# Fitting a nanobody to an ester cyclase

The starting design is a 117-residue nanobody that sits against an ester cyclase from an Anaerolineales bacterium, holding on mainly through CDR2 and CDR3. The structures and effects described here all come from computational predictions of the interface, and none has been measured.

Target sequence: MTPEEKMALVKGLILSRDVEAARQHPGLAEEIPMLQMLAIAFSDVEVAVPLQFCDGDWVATQAIYHQTHTGSFMGIPATNKRIKTEVLMFHRVVDGKIVQQHSQANSAEMMGELGALRRFDH

Starting nanobody: EVQLVESGGGLVQPGGSLRLSCVGSGRDFDDYLFGWYRQAPGQEPEFLARILLDDRTFYADSVKGRFTISRDLAKSTVYLQMDYLKPEDTAVYYCNAFDVNFFSLAWGQGTQVTVSS

Predicted starting complex, target first:
């Protein structure tokens, strides 16, 4: 695959939020239960990918999620707040499959906006 | 990865009290949201309590006012104080830990609580 094809594969999965498509990728298997839990807790989901690049097998992606907390999440009742979350992700793409994933979410800010944690301004 | 071990379960009479403990090992204990769940035979797991990184707490309506979650970071331990116990509280009690940075869950093995006369 070309670098552009690898980036499009990863971006397509992120934008679609298609759990069944994600199951076709070995490197995403451990994420599936959390993806299902988030789908229950949040609705009206908008996703953007402002930045993406590829070097060798690795695709780096910045995803920005805007979503409304309409269901229970980790025992925190629905707040109906609109939440912005940034996720930075690295995916290793080999032979058209994602075989590895690493990610870091700014979930402390998300939990703070849900009333879960003290927020830190940066 | 954090590993969790519950203890403190047992047989108690209605109206009695128990304190459950959940001891963690592995990673830094203060990176997690801890919670308690219970499951009676043939039923779905029920959320009971959550404690946040800033020590705010949340409770299911069924136990609010009777159960109290707390933690002691120096001992790597989460507690569930259970007061005014009823026969309906009979279940296996589980603690869990949620890593907010990696969106991963760990569960303990459970401890049995039986409330009967």
């Amino acid at each position: 695959m070309t670098p552009e094809e690898k980036m499009a594969l990863v971006k397509g999965l992120i934008l679609s939020r298609d759990v069944e498509a994600a199951r076709q990728h070995p490197g995403l298997a451990e994420e599936i239960p959390m993806l299902q839990m988030l789908a229950i807790a949040f609705s009206d989901v908008e996703v953007a990918v402002p930045l993406q690049f590829c070097d060798g097998d690795w695709v780096a992606t910045q995803a920005i999620y805007h979503q409304t907390h309409t269901g229970s999440f980790m025992g925190i009742p629905a707040t109906n707040k609109r939440i912005k979350t940034e996720v930075l992700m690295f995916h290793r793409v080999v032979d058209g499959k994602i075989v590895q994933q690493h990610s870091q979410a700014n979930s402390a800010e998300m939990m703070g906006e849900l009333g879960a944690l003290r927020r830190f301004d940066h | 990865e954090v590993q969790l071990v519950e203890s403190g379960g047992g047989l108690v009479q209605p109206g009695g009290s128990l304190r459950l403990s959940c001891v963690g090992s592995g990673r830094d204990f203060d990176d997690y949201l801890f919670g308690w769940y219970r499951q009676a035979p043939g039923q779905e797991p029920e959320f009971l309590a959550r404690i946040l990184l800033d020590d705010r707490t949340f409770y299911a309506d069924s136990v609010k006012g009777r159960f109290t979650i707390s933690r002691d970071l120096a001992k790597s331990t989460v507690y569930l104080q259970m007061d005014y116990l009823k026969p309906e509280d009979t279940a296996v009690y589980y603690c869990n830990a949620f890593d907010v940075n990696f969106f991963s869950l760990a569960w303990g093995q459970g401890t049995q609580v039986t409330v009967s006369s």

Residues are numbered sequentially along each chain, without an antibody numbering scheme. The binder's CDR2, helped by framework residue F47, lies across two target loops, one running from M74 to P77 and the other from G115 to L117. CDR3 rests its F98, V100 and F103 on a hydrophobic surface that includes the target's M34, L38, M110 and M111.

Each candidate mutates the parent sequence, meaning the best design so far, and is compared with it.

## The loop contacts and their neighbors

The first candidate is R56→Y. In CDR2, R56 lies against the target's G115 and hydrogen-bonds to its backbone. Predicted binding goes down, and the model cannot place the variant with confidence. Tyrosine probably cannot reproduce the bond made by arginine's long, flexible side chain, so R56 stays.

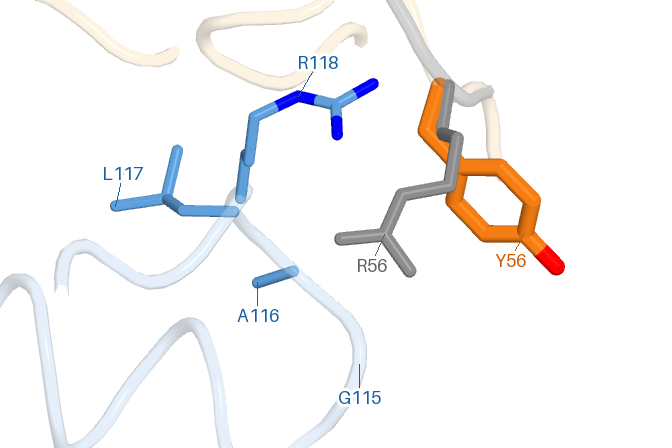
R56→Y overlaid on the parent's pose near target G115 to R118, with the old side chain in gray, the new one in orange and target residues in blue. Only one of the repeated predictions is pictured each time, with dashes for its possible hydrogen bonds; the text counts only contacts that most of the models share.

Next comes L33→M/S104→R. L33 in CDR1 only grazes the target's M111, and the binder's S104 has no consistent partner. The modelled complex seems more tightly bound, and this becomes the parent sequence. M33 settles against target I76 and L114, while R104 forms a salt bridge with target E31. Either methionine's flexible reach or the new charge pair could be responsible.

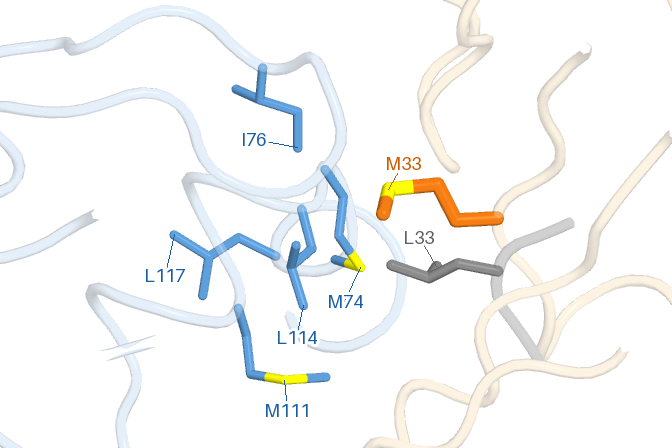
L33→M among target M74, I76, M111 and L114.

F103→V changes a CDR3 ring that rests on the target's M34. The predicted affinity moves downward, with no reliable pose, and the mutation is dropped. Valine is hydrophobic too, but may be too short to reach the same surface.

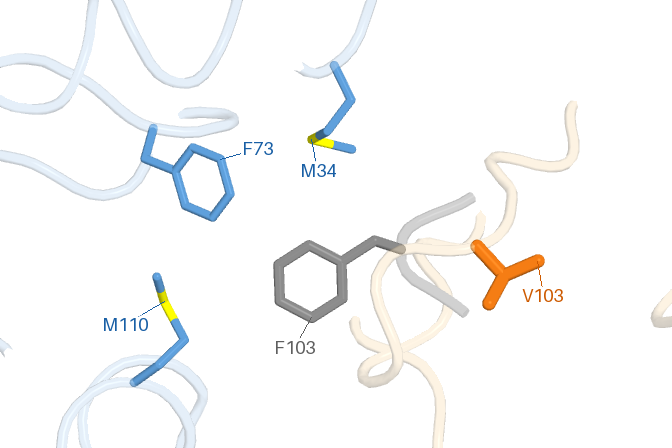
F103→V overlaid on the parent's pose, with target M34, F73 and M110.

F58→Y adds a hydroxyl to the CDR2 ring lying on target I76 and P77. Computed binding stays put, and so does the parent sequence. Tyrosine touches the same residues, suggesting that the ring does the work.

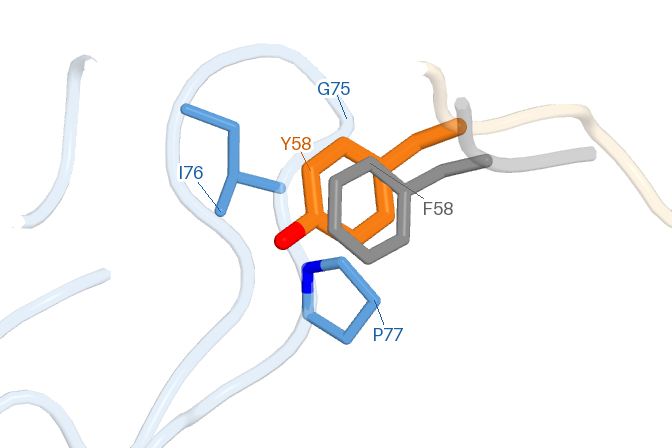
F58→Y beside target G75, I76 and P77.

The same mutation returns in R50→S/F58→Y. The binder's R50 leans on target M74 and hydrogen-bonds to its backbone. This time the complex is predicted to be more tightly bound, and both mutations are carried forward. S50 keeps arginine's contacts, Y58 adds target G75, and binder L105 meets target P33, although some contacts elsewhere lapse. Since F58→Y alone was neutral, serine is the likelier cause, perhaps because it makes the same bond with much less bulk.

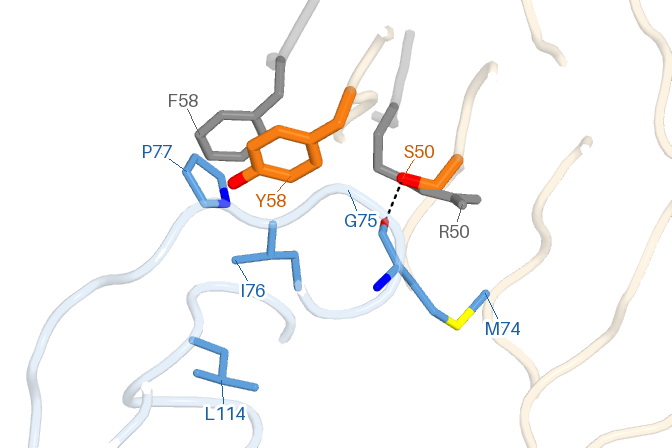
R50→S/F58→Y along the target loop from M74 to P77.

## CDR3 and the methionine-rich surface

In D30→G/V100→I, the binder's D30 only brushes target R118, while V100 sits on target M111. The predicted affinity does not move, and neither mutation is kept. G30 has no lasting contact. I100 stays on M111 and makes a backbone hydrogen bond to target S107, but binder N101 loses its bond with target A105, so gains and losses may cancel.

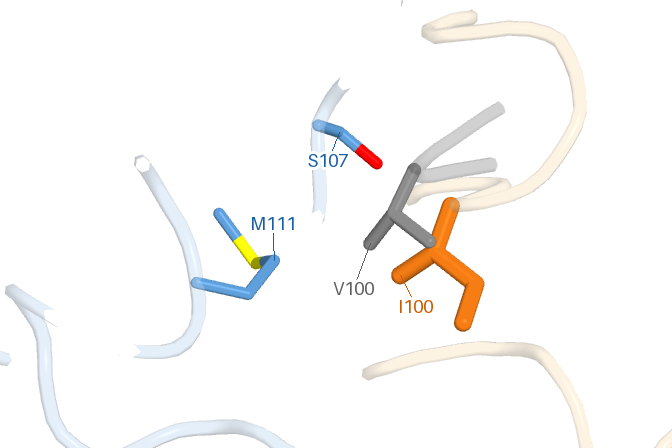
V100→I next to target S107 and M111.

F103→N/L105→P alters two hydrophobic CDR3 residues. F103 now covers target M34, T85, A105, S107 and M110, and L105 lies on target P33, M34 and M37. Binding goes down in the prediction, leaving the parent in place. N103 hydrogen-bonds to target Q104, and P105 retains only M34. The polar bond probably fails to repay the lost packing, and proline may also constrain the loop.

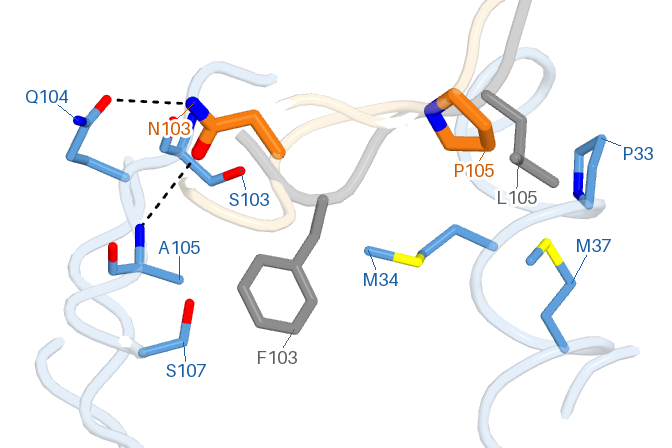
F103→N/L105→P with target P33, M34, M37 and Q104.

F102→R/F103→L/L105→G revisits those two positions and adds F102, which rests on target S103 and Q104. The modelled complex seems far more tightly bound, giving a new parent sequence. R102 makes only glancing contact, L103 nestles against target M34, V87 and S103, and G105 forms a backbone-to-backbone hydrogen bond with target E30. The binder's E1 also comes up against E30, despite their like charges. Shedding bulk may let CDR3 seat better while leucine preserves the hydrophobic contact, but no single mutation can take the credit.

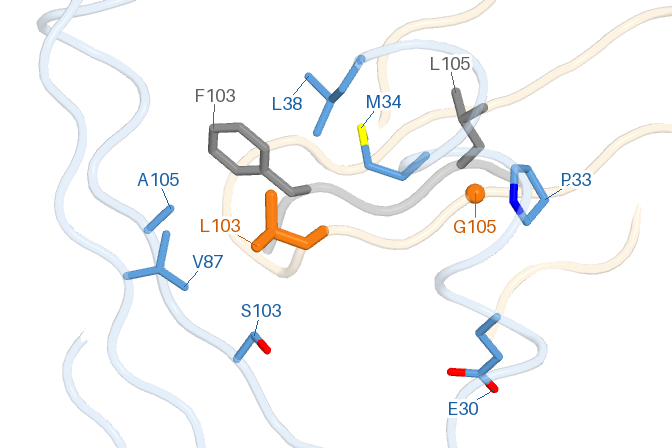
F103→L and L105→G with target E30, M34, V87 and S103.

Y58→F/G105→L restores two earlier residues. Y58 currently touches target G75 and I76, and G105 holds the bond to target E30. The computed affinity moves downward, so the reversions are discarded. F58 adds target P77, and L105 regains target P33, M34 and M37 but gives up the E30 bond. As the swap at 58 was neutral on its own earlier, this suggests that glycine's backbone contact is worth more than leucine's packing.

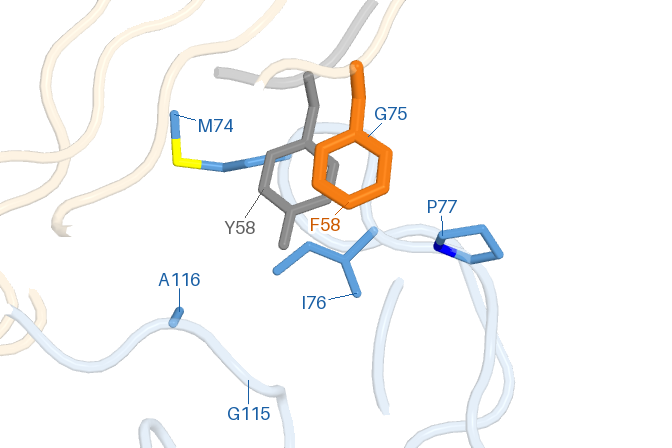
Y58→F near target G75, I76 and P77.

The next candidate is F98→R/R102→K. The binder's F98 spans target P33, M34, M37 and M74, whereas R102 skims target S103 and Q104. Predicted binding drops sharply, no dependable pose emerges, and the parent stands. Lysine for arginine is a mild change, so the likelier problem is a charge placed among the methionines where F98 was.

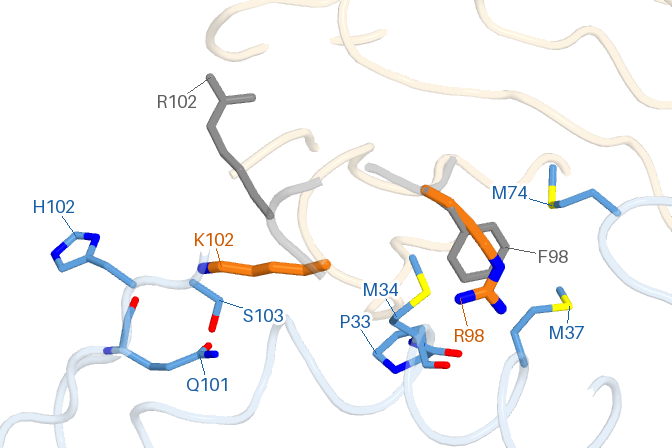
F98→R/R102→K overlaid on the parent's pose, with target P33, M34, M37, M74 and S103.

V100→F/L103→D replaces the valine now touching target F73 and the leucine on target M34, V87 and S103. The complex seems more loosely bound in the model, and the pair is set aside. F100 reaches target M34, T85, S107 and M110, while D103 ends up beside target E31. Repulsion between those acids, together with the loss of leucine's packing, plausibly outweighs anything the new ring offers.

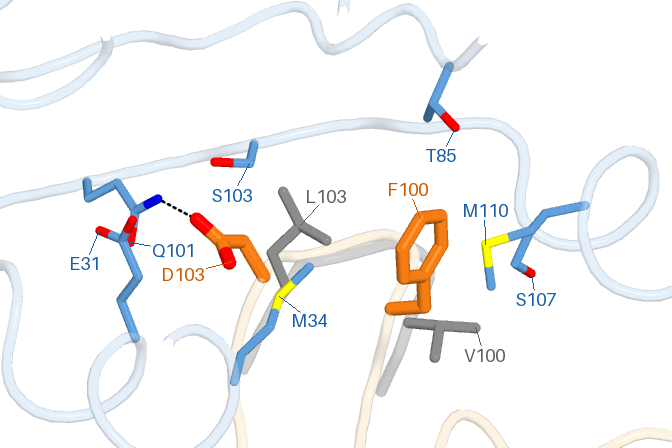
V100→F/L103→D with target E31, M34, T85 and M110.

S50→I/F98→P/G105→E touches three sites: the binder's hydrogen bond to target M74, its ring over target M34 and M37, and its backbone bond to target E30. The predicted affinity moves far downward, without a trustworthy pose, and nothing is kept. Any of the three could be at fault. Isoleucine has no hydroxyl, proline removes the aromatic ring, and glutamate would bring negative charge toward E30.

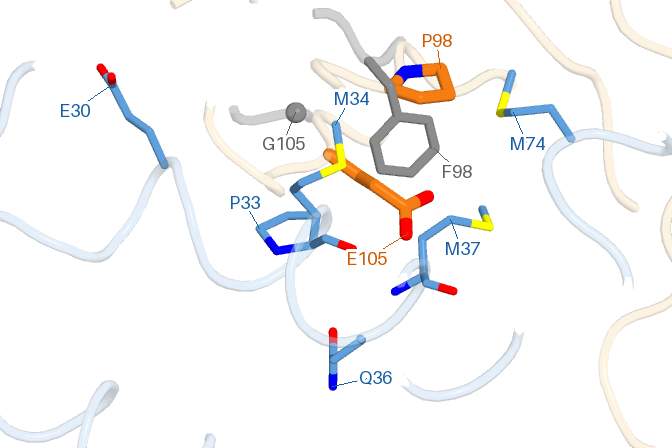
F98→P and G105→E overlaid on the parent's pose, with target E30, P33, M34 and M37.

## CDR2 and the strand contacts of CDR3

L52→K changes a CDR2 residue lying between target I76 and A116. Computed binding goes up by a wide margin, and K52 joins the parent sequence. The lysine packs against target I76 and G115 and hydrogen-bonds to the backbone of target M74. Elsewhere, binder L53 gains a backbone bond with G115, and binder D31 forms a salt bridge with target R118. Lysine probably suits this spot because its carbon chain can pack much as leucine does while its amine reaches a backbone carbonyl.

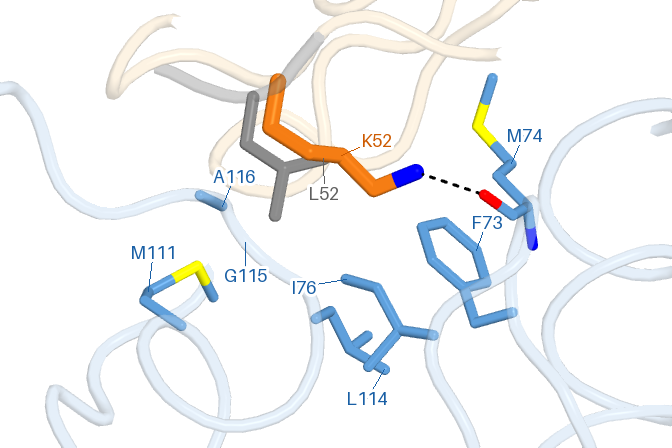
L52→K among target M74, I76, G115 and A116.

Next door, L53→V shortens a residue that rests on target A116 and bonds through its backbone to G115. The modelled complex seems just as tightly bound, so leucine remains. Valine keeps both contacts and adds target R118. A backbone bond needs no particular side chain, which may explain the tolerance.

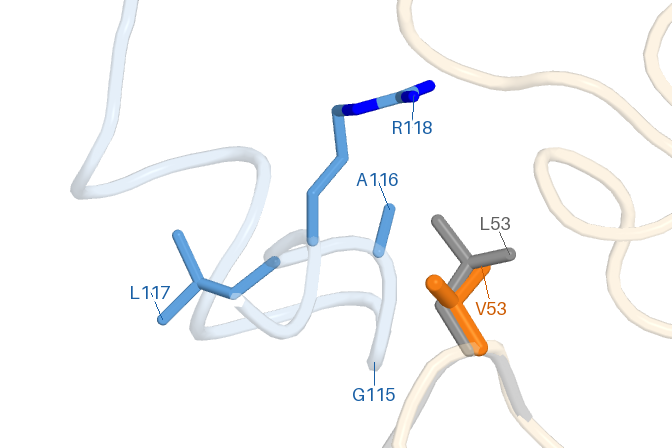
L53→V alongside target G115, A116 and R118.

In D54→A/N101→R/R102→A, the binder's D54 starts out against target R119. N101 makes backbone hydrogen bonds to target Q104 and A105, and R102 lightly touches target S103 and Q104. The expected affinity falls steeply, and the parent is retained. A54 loses contact and R101 merely grazes the target, though A102 gains a backbone bond to target S103. The D31 salt bridge and the L53 backbone bond also disappear. Losing N101's hold on the strand is a plausible cause, but the mutations cannot be separated.

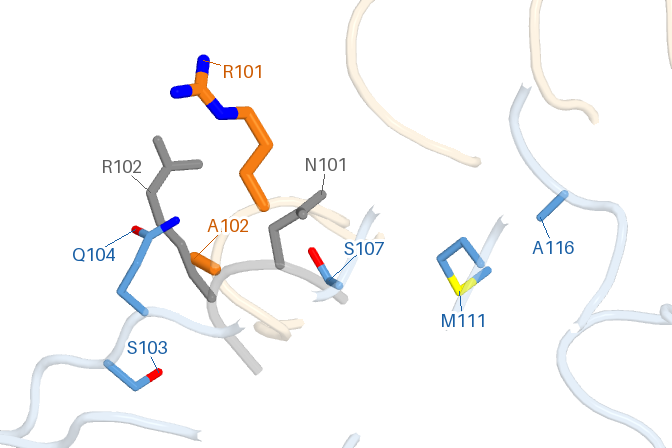
N101→R and R102→A near target S103, Q104 and S107.

D55→A removes a CDR2 charge that has no regular partner on the target. Predicted binding stays put, and the mutation is not adopted. Alanine finds no partner either, as fits a position outside the interface. Binder E1 loses a backbone bond to target E30 at no apparent cost.

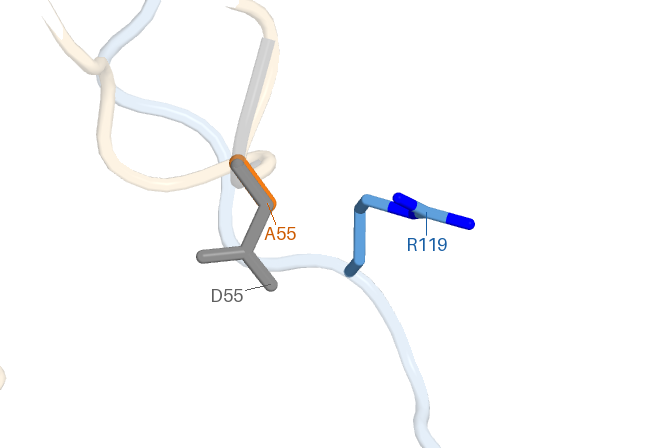
D55→A near target R119.

S50→D/K52→F/L103→I changes both binder residues that hydrogen-bond to target M74, plus the leucine on target M34, V87, S103 and A105. The complex is predicted to be far more loosely bound and cannot be positioned with confidence, so the parent is unchanged. Aspartate and phenylalanine side chains are ill equipped to donate hydrogen bonds to a carbonyl. Isoleucine branches close to the backbone, like the valine tried at 103, and may also fit poorly.

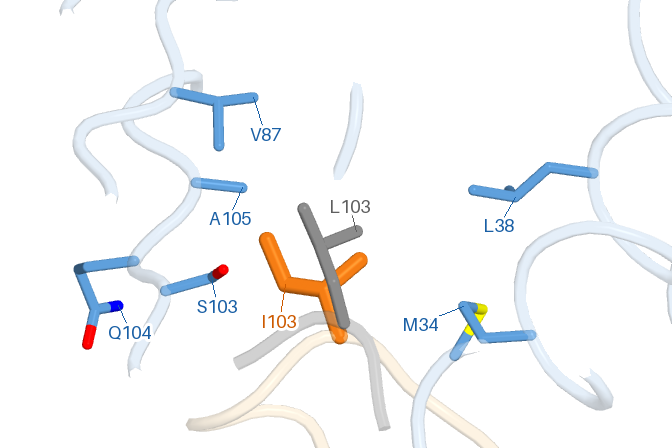
L103→I overlaid on the parent's pose, with target M34, L38, V87 and A105.

S50→R/K52→L returns the same two M74 partners to their starting identities. The modelled affinity moves far downward, and S50 and K52 stay. The binder shifts its pose. R50 still bonds to target M74, but L52 only packs on target I76 and A116, and binder M33 loses target F73. This agrees with the earlier hints that a small residue at 50 and a long hydrogen-bond donor at 52 suit these loops.

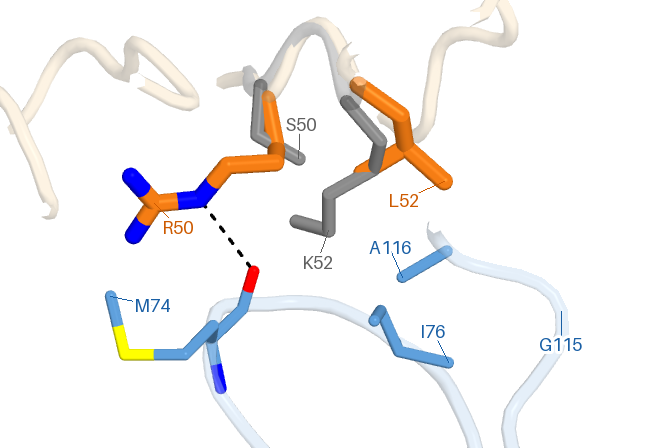
S50→R/K52→L with target M74, I76, G115 and A116, the parent binder overlaid on the new pose.

N96→L mutates a residue at the base of CDR3 that only just reaches target M74. Binding goes down in the model, and N96 is kept. Leucine brushes target M37 and M74, binder Y37 and W107 pick up M37, and binder L103 loses target A105. These contacts do not clearly explain the decline.

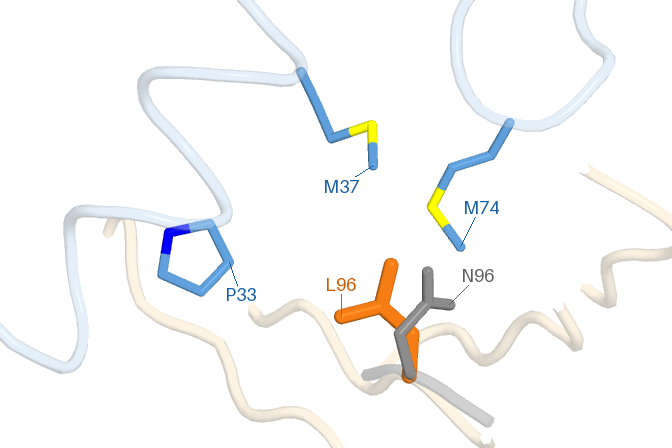
N96→L near target P33, M37 and M74.

## What this target wants

The best design is the parent sequence established by L52→K. It carries L33→M/R50→S/L52→K/F58→Y/F102→R/F103→L/S104→R/L105→G, has a confidently modelled interface, and is predicted to bind far better than the starting nanobody.

Final nanobody: EVQLVESGGGLVQPGGSLRLSCVGSGRDFDDYMFGWYRQAPGQEPEFLASIKLDDRTYYADSVKGRFTISRDLAKSTVYLQMDYLKPEDTAVYYCNAFDVNRLRGAWGQGTQVTVSS

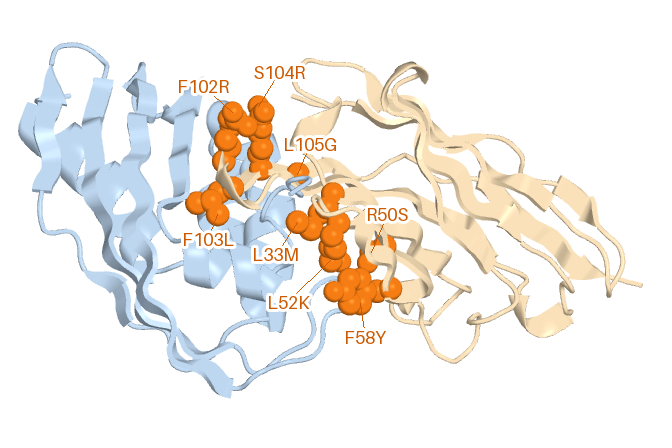
The whole final complex, with the target in pale blue, the binder in pale orange and side chains that differ from the start as orange spheres.

At the target's loops, the predictions favor hydrogen bonds to exposed backbone. A small serine at binder position 50 and a long lysine at 52 both engage target M74, while the backbone of 53 pairs with target G115. Around them, binder M33, F47 and an aromatic ring at 58 supply packing, and D31 pairs with target R118. Arginine is preferred to tyrosine at 56.

In CDR3, they favor a hydrophobic core of F98, V100 and L103 around target M34. Binder N101 secures the target strand at Q104 and A105, and glycine at 105 lets the backbone meet target E30.

Designs fare worse in the predictions when they replace F98 or N101, put a polar or beta-branched residue at 103, add a side chain back at 105, or give up K52, though most of those mutations came in combinations. Leucine at 96 is also best avoided. Valine at 53, alanine at 55 and either phenylalanine or tyrosine at 58 appear to be tolerated.